The starting design is an antibody Fv modelled against a largely helical, acidic face of acyl carrier protein from Burkholderia. Every structure and binding effect described here is a computer prediction, with nothing measured.

Target: MELSEAQATTEHRVKTIIREQLCISNPAIDNGASFQTDLGADSLDIVEMTMTLEDEFGFEIPDSKMLQLTTVQSVIDYCAANAGKVPA

Starting Fv: VH: EVQLVQSGAEVKKPGASVKVSCKASGYVISSGIIHWVRQAPGQGLEWIGGISPRYGHTYYRRKFQGRVTMTADTSTSTVYMELSSLRSEDTAVYYCARLVKRERDDPELSSYWGQGTLVTVSS VL: DVQVTQSPSSLSASVGDRVTITCRSSQSLDDDGFFNFKSWYLHKPGKAPQLLIYDTSYVASGVPDRFSGSGSGTDFTLTISSLQPEDFATYYCLQISKRSGTFGQGTKVEIK

Predicted complex (target, then binder):
Amino acid sequence: MELSEAQATTEHRVKTIIREQLCISNPAIDNGASFQTDLGADSLDIVEMTMTLEDEFGFEIPDSKMLQLTTVQSVIDYCAANAGKVPA
Amino acid sequence: EVQLVQSGAEVKKPGASVKVSCKASGYVISSGIIHWVRQAPGQGLEWIGGISPRYGHTYYRRKFQGRVTMTADTSTSTVYMELSSLRSEDTAVYYCARLVKRERDDPELSSYWGQGTLVTVSS
Amino acid sequence: DVQVTQSPSSLSASVGDRVTITCRSSQSLDDDGFFNFKSWYLHKPGKAPQLLIYDTSYVASGVPDRFSGSGSGTDFTLTISSLQPEDFATYYCLQISKRSGTFGQGTKVEIK
């Protein structure tokens, strides 16, 4: 139950950042969506979104790792795993 | 309609500070980065830095580190750039900008720049 | 800081000429560990800069189709296929990476 709630909270925070960055009005974002091919993110969107995620979750995301995090779900999973490891 | 409106021209003496404001309308300033750029007379554009208004996180070009402070007030949709220890070579037009901004559900992009603030540093 | 070198610094051309302006970044574009964003701006005295090209090759809203952009490795270019009288301006490239931005030095285009 707690892991499911932590994942849902992380999902909400990540999706809020994505909707604001990409100017998406539809609240329903498919977790399997690719940022560039499905959501239309350009390279500046990726740069700015990465910085926003780092600020929100309090840890750094190497550019090489962000290259691997191509879907909404992959970012949710990465943020959930790393946010729990970082002292407040 | 998105607009960035800057505070008016300033005349300052060497050693003083200047604080330029940049107010957004038609746009929620809390998302993205607001960049600051200047152009001295006869010179090209120079990037100073940027601010993430939601988190207040700032990024400064090394040459300005220690003299520039950027802040944001998301409740008034305003960002600020303060430059201290002014020198004559800081005379320039200062711009705030959202360098590339996608429109809601529109594949085309544009940029939004303030009108510029002339800061003159003279004895 | 990333260095961006723009060339030429100025040029003089006739209406109808093809004009090419190049920027070179000190940061490798082949590095899988580096995201960056490349754009081109037109700047006329007394006006705010105008976005022409974003993300290397996409034409911004309202920009005529005579403007195009391309890039390979650390080099990226702006091309004006047929110069028009209103294209007299200074052109700047910009590279943005995480927490960094750098303009090229500018290219002043003068119409003969």

Numbering is sequential along each chain. Antibody residues are marked heavy or light, and unmarked residues are the target's. Heavy Arg54, Arg98 and Arg102 and light Lys98 and Arg99 pair with target carboxylates. Between these salt bridges, heavy Ile33 and Tyr59 cover the target's Met51, heavy Val100 and light Phe37 meet its Leu44, and light Phe35 rests on its Ile46, Met66 and Leu67. This design is the first reference, and a candidate's substitutions are kept only if it improves on the current reference.

Light D32S leaves predicted affinity about where it was. The CDR-L1 aspartate only grazes Asp63, Ser64 and Leu67, and serine makes no lasting contact, so little seems to be at stake.

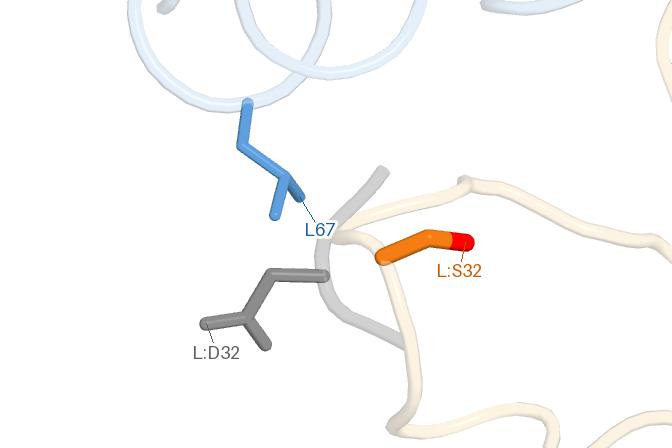
Light D32S near target Leu67, with the old side chain gray, the new one orange and target residues blue. Each close-up shows one of several predicted models, with close polar atoms joined by dashes; the description keeps to bonds found in a majority of the models.

Light F35P is predicted to be harmless. Proline covers the same Ile46, Met66 and Leu67, suggesting that this patch does not need an aromatic ring. Elsewhere, heavy Leu99 replaces heavy Val100 against Leu44.

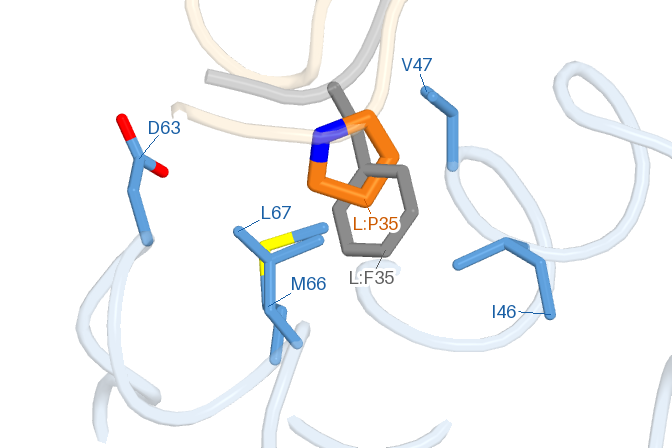
Light F35P with target Ile46, Val47, Asp63, Met66 and Leu67.

Heavy R102H + light D32W + light G33K + light K98R makes little predicted difference. In a shifted pose, heavy His102 hydrogen-bonds to Asp42 and Asp45 where arginine formed salt bridges. Light Arg98 preserves the lysine's links to Glu54, Asp63 and the Ile61 backbone, and neither new CDR-L1 residue settles on the target. Keeping these polar partners may be why so much change is tolerated.

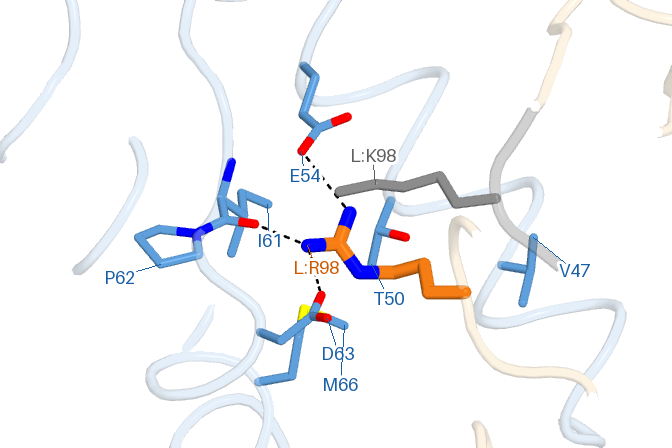
Light K98R with target Val47, Glu54, Ile61, Asp63 and Met66.

With heavy D105Y, predicted affinity holds roughly steady. The CDR-H3 aspartate's hydrogen bond to Ser25 disappears and tyrosine finds no stable partner, so that bond appears dispensable here.

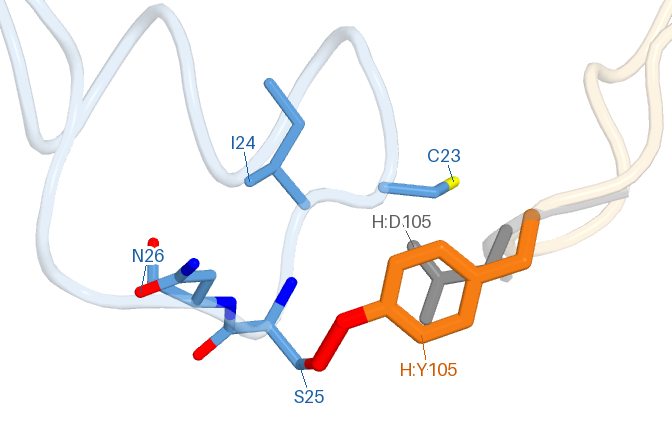
Heavy D105Y beside target Cys23, Ile24, Ser25 and Asn26.

Heavy I33H increases predicted affinity and becomes the reference. In CDR-H1, histidine retains isoleucine's packing against Glu48 and Met51, and its backbone now hydrogen-bonds to Glu48, although heavy Arg98 loses its salt bridge to that residue. A polar ring plausibly suits a spot where a carboxylate adjoins a methionine.

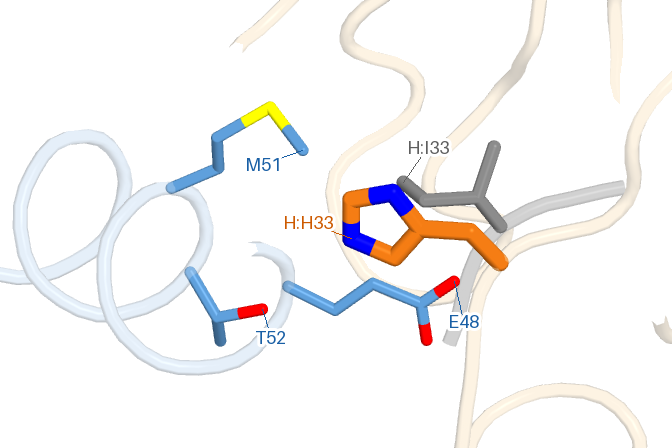
Heavy I33H with target Glu48, Met51 and Thr52.

Heavy G32K + heavy H33T + light F34L + light K98N is predicted to be very harmful. The pose moves, and heavy Lys32 and heavy Thr33 both engage Asp45, but the histidine's packing on Glu48 and Met51 is gone. In CDR-L3, light Asn98 gives up the salt bridges to Glu54 and Asp63, while light Leu34 only brushes Leu67, where phenylalanine packed. These losses probably outweigh the gains, though no single substitution can be blamed.

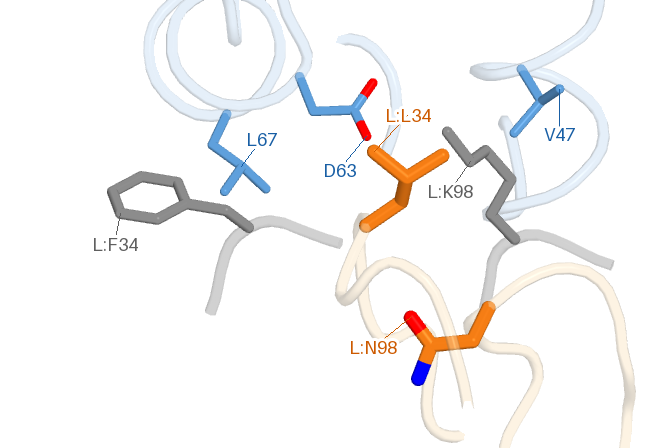
Light K98N + light F34L with target Val47, Asp63 and Leu67, the old binder laid onto the new pose.

Light F35L is predicted to be helpful and joins heavy His33 in the reference. Leucine stays against Met66 and Leu67 and exchanges Ile46 for Asp63. The smaller side chain may fit more comfortably, but proline brought no gain, and the contacts do not clearly explain the difference.

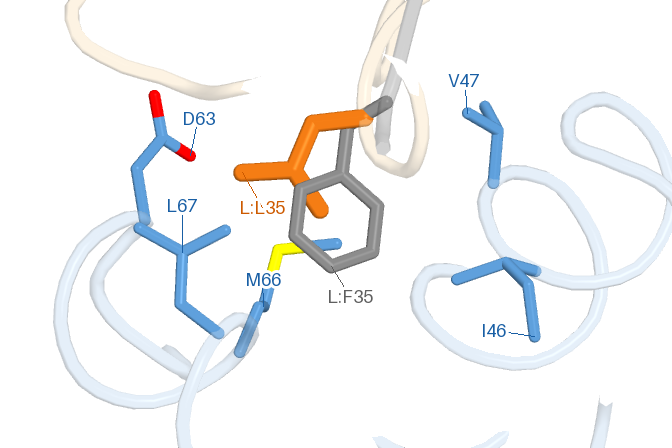
Light F35L with target Ile46, Val47, Asp63, Met66 and Leu67.

For heavy H33L + heavy H57R + light D32L + light F34I, predicted affinity decreases sharply. Heavy Leu33 still lies against Glu48 and Met51 but lacks the hydrogen bond to Thr52 that histidine makes in this reference, and heavy His35 loses its bond to Glu48. Yet heavy Arg57 adds salt bridges to Glu54 and Asp55, light Ile34 gains Ser43, Ile46 and Leu67, and light Leu32 skims Leu67. The lost hydrogen bonds may matter, but the contacts hardly account for so large a drop.

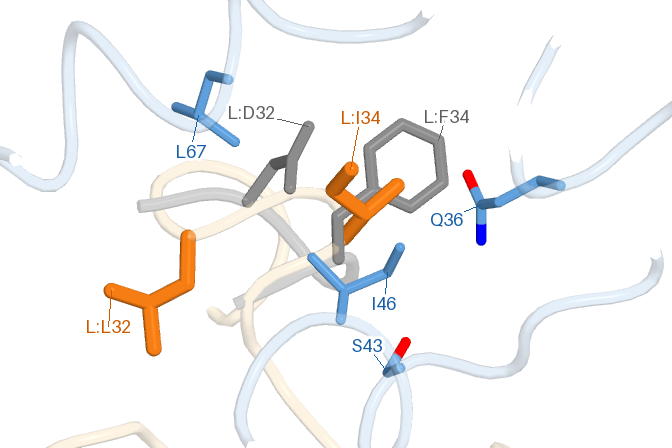
Light F34I + light D32L with target Gln36, Ser43, Ile46 and Leu67.

Light D31Y comes out neutral in the prediction. Tyrosine reaches Asp63 and Leu67, whereas the CDR-L1 aspartate had no regular partner. An added contact evidently need not bring a benefit.

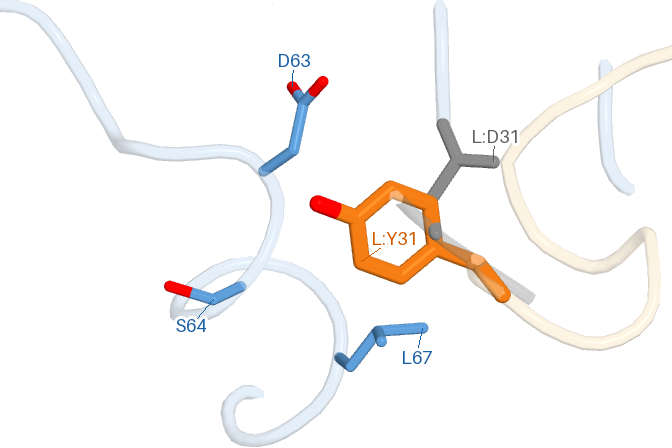
Light D31Y with target Asp63, Ser64 and Leu67.

Light L29R has no appreciable effect on predicted affinity. Neither side chain holds onto the target, so the added charge presumably goes unused, although nearby light Phe34 picks up Ser43 and Met66.

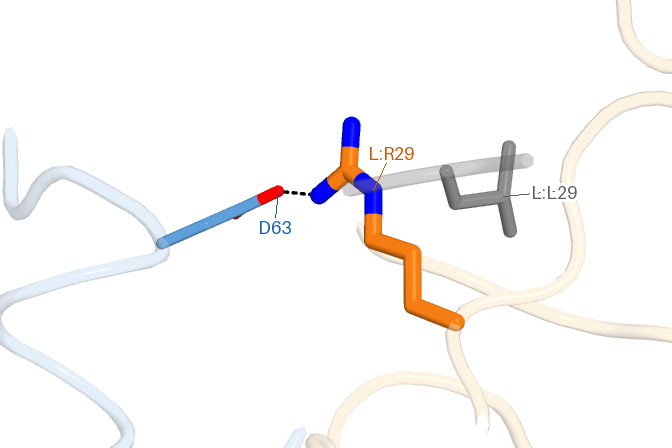
Light L29R with target Asp63, the old binder laid onto the new pose.

Heavy S31L + light L35R + light F37W + light K98T greatly decreases predicted affinity. No reliable pose emerges, so only the old contacts can be described. Heavy Ser31 was at the edge of Glu20, light Leu35 lay on Asp63, Met66 and Leu67, light Phe37 covered Ser43 and Leu44, and light Lys98 paired with Glu54. Losing that charge pair or crowding Leu44 with tryptophan could contribute, but neither is tested alone.

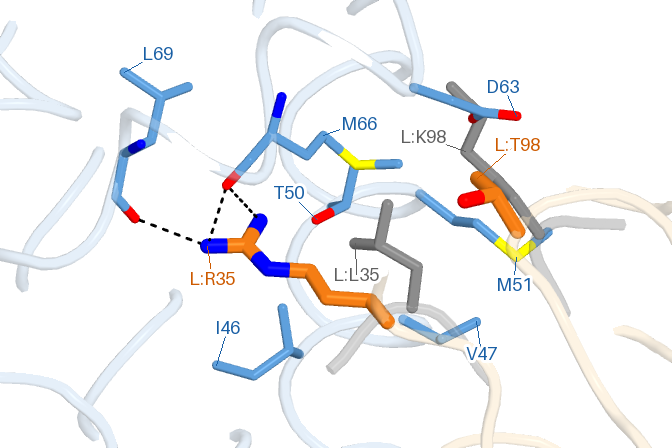
Light K98T + light L35R with target Ile46, Val47, Met51, Asp63 and Met66.

With heavy H57R + heavy L109H + light L35H + light F37I, predicted affinity increases, and all four enter the reference. In CDR-H2, heavy Arg57 turns a hydrogen bond with Asp55 into salt bridges with Glu54 and Asp55, and also engages Met51. In CDR-H3, where leucine scarcely reached Asp42, heavy His109 packs against it and hydrogen-bonds to Asp45. Light His35 trades Met66 and Leu67 for a hydrogen bond to Asp63, and light Ile37 adds Val47 while keeping Ser43 and Leu44.

Together these appear to outweigh heavy Arg102's lost salt bridges to Asp42 and Asp45. The credit belongs to the set, especially as heavy H57R also featured in a much poorer candidate.

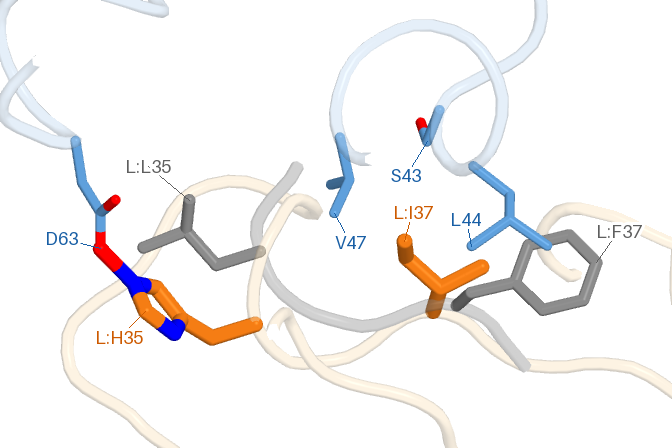
Light L35H + light F37I with target Ser43, Leu44, Val47 and Asp63, the old binder laid onto the new pose.

Heavy S52K + heavy R102F + heavy D105S + light G33L is predicted to be severely harmful, and yields no trustworthy pose. In the reference, heavy Arg102 bonds to the backbones of Leu22 and Leu39, and heavy Asp105 holds Cys23 and Ser25. Phenylalanine cannot supply arginine's side-chain hydrogen bonds. Heavy Ser52 and light Gly33 just reach Thr52 and Ser43 respectively, and might lack room to grow. Both explanations remain guesses.

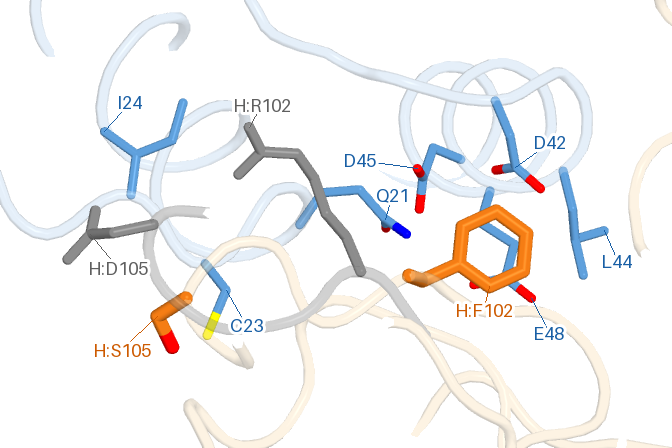
Heavy R102F + heavy D105S with target Gln21, Cys23, Asp42 and Asp45, the variant laid onto the earlier pose.

Light D55Q causes a large decrease in predicted affinity. This CDR-L2 aspartate sits close to Asp42, so removing its charge might look attractive. However, it hydrogen-bonds to both the backbone and side chain of Ser43, and glutamine keeps only the backbone bond. Heavy His33 also loses hold of Glu48, although heavy Arg102 regains Asp45. The short aspartate's double grip may help position the whole Fv.

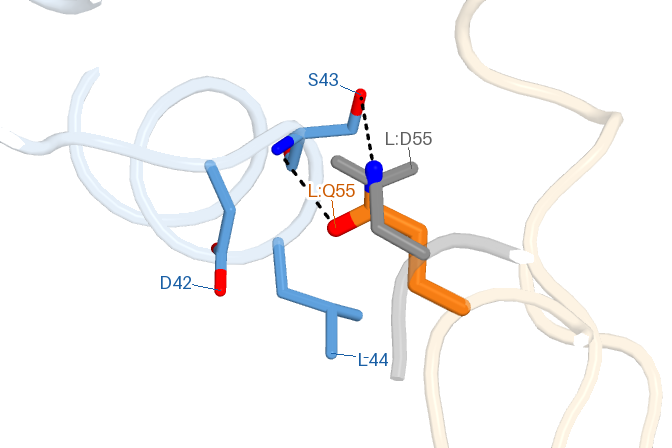
Light D55Q with target Asp42, Ser43 and Leu44.

Light H35R is predicted to be harmless, with no gain to carry forward. Arginine replaces the hydrogen bond to Asp63 with a salt bridge and leans on Leu67, apparently an equivalent way of occupying this site.

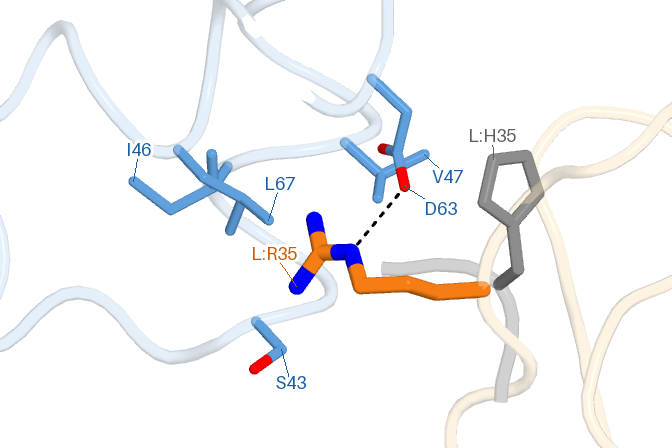
Light H35R with target Ser43, Ile46, Val47, Asp63 and Leu67.

The best design overall is therefore heavy I33H + heavy H57R + heavy L109H + light F35H + light F37I. Its predicted affinity is far above that of the start, and its interface is modelled with confidence.

Final Fv: VH: EVQLVQSGAEVKKPGASVKVSCKASGYVISSGHIHWVRQAPGQGLEWIGGISPRYGRTYYRRKFQGRVTMTADTSTSTVYMELSSLRSEDTAVYYCARLVKRERDDPEHSSYWGQGTLVTVSS VL: DVQVTQSPSSLSASVGDRVTITCRSSQSLDDDGFHNIKSWYLHKPGKAPQLLIYDTSYVASGVPDRFSGSGSGTDFTLTISSLQPEDFATYYCLQISKRSGTFGQGTKVEIK

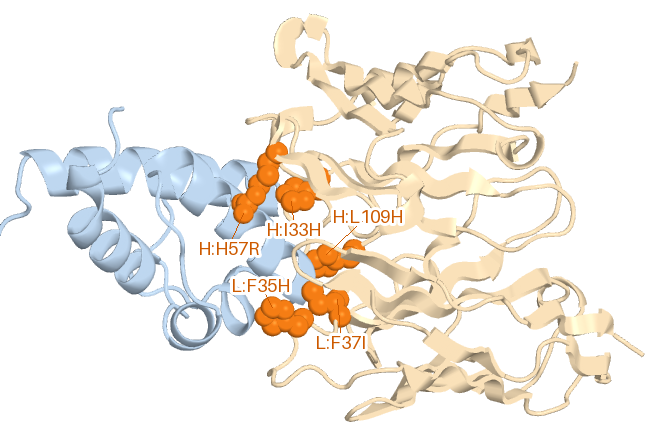
The whole final complex, with the target pale blue, the binder pale orange and side chains that differ from the start as orange spheres.

For this target, the predictions favor a binder that covers Leu44, Val47 and Met51 while placing hydrogen-bond donors and positive charges directly against the surrounding acids. Histidine at heavy 33, packed against Glu48 and Met51, is supported by a single substitution. Arginine at heavy 57 facing Glu54 and Asp55, histidine at heavy 109 facing Asp42 and Asp45, histidine at light 35 facing Asp63, and isoleucine at light 37 over Leu44 and Val47 are favored as a group. Light 55 is best left as aspartate for its two bonds to Ser43. Light 98 appears to want lysine or arginine for Glu54, and heavy 102 a hydrogen-bond donor, though both inferences rest on combined substitutions.

Light 35 accepts varied side chains, with leucine preferred to phenylalanine, while the single changes at light 29, 31 and 32 offer nothing. The predictions discourage removing an acid merely because the target is acidic, or giving up established polar anchors for extra bulk or new contacts elsewhere.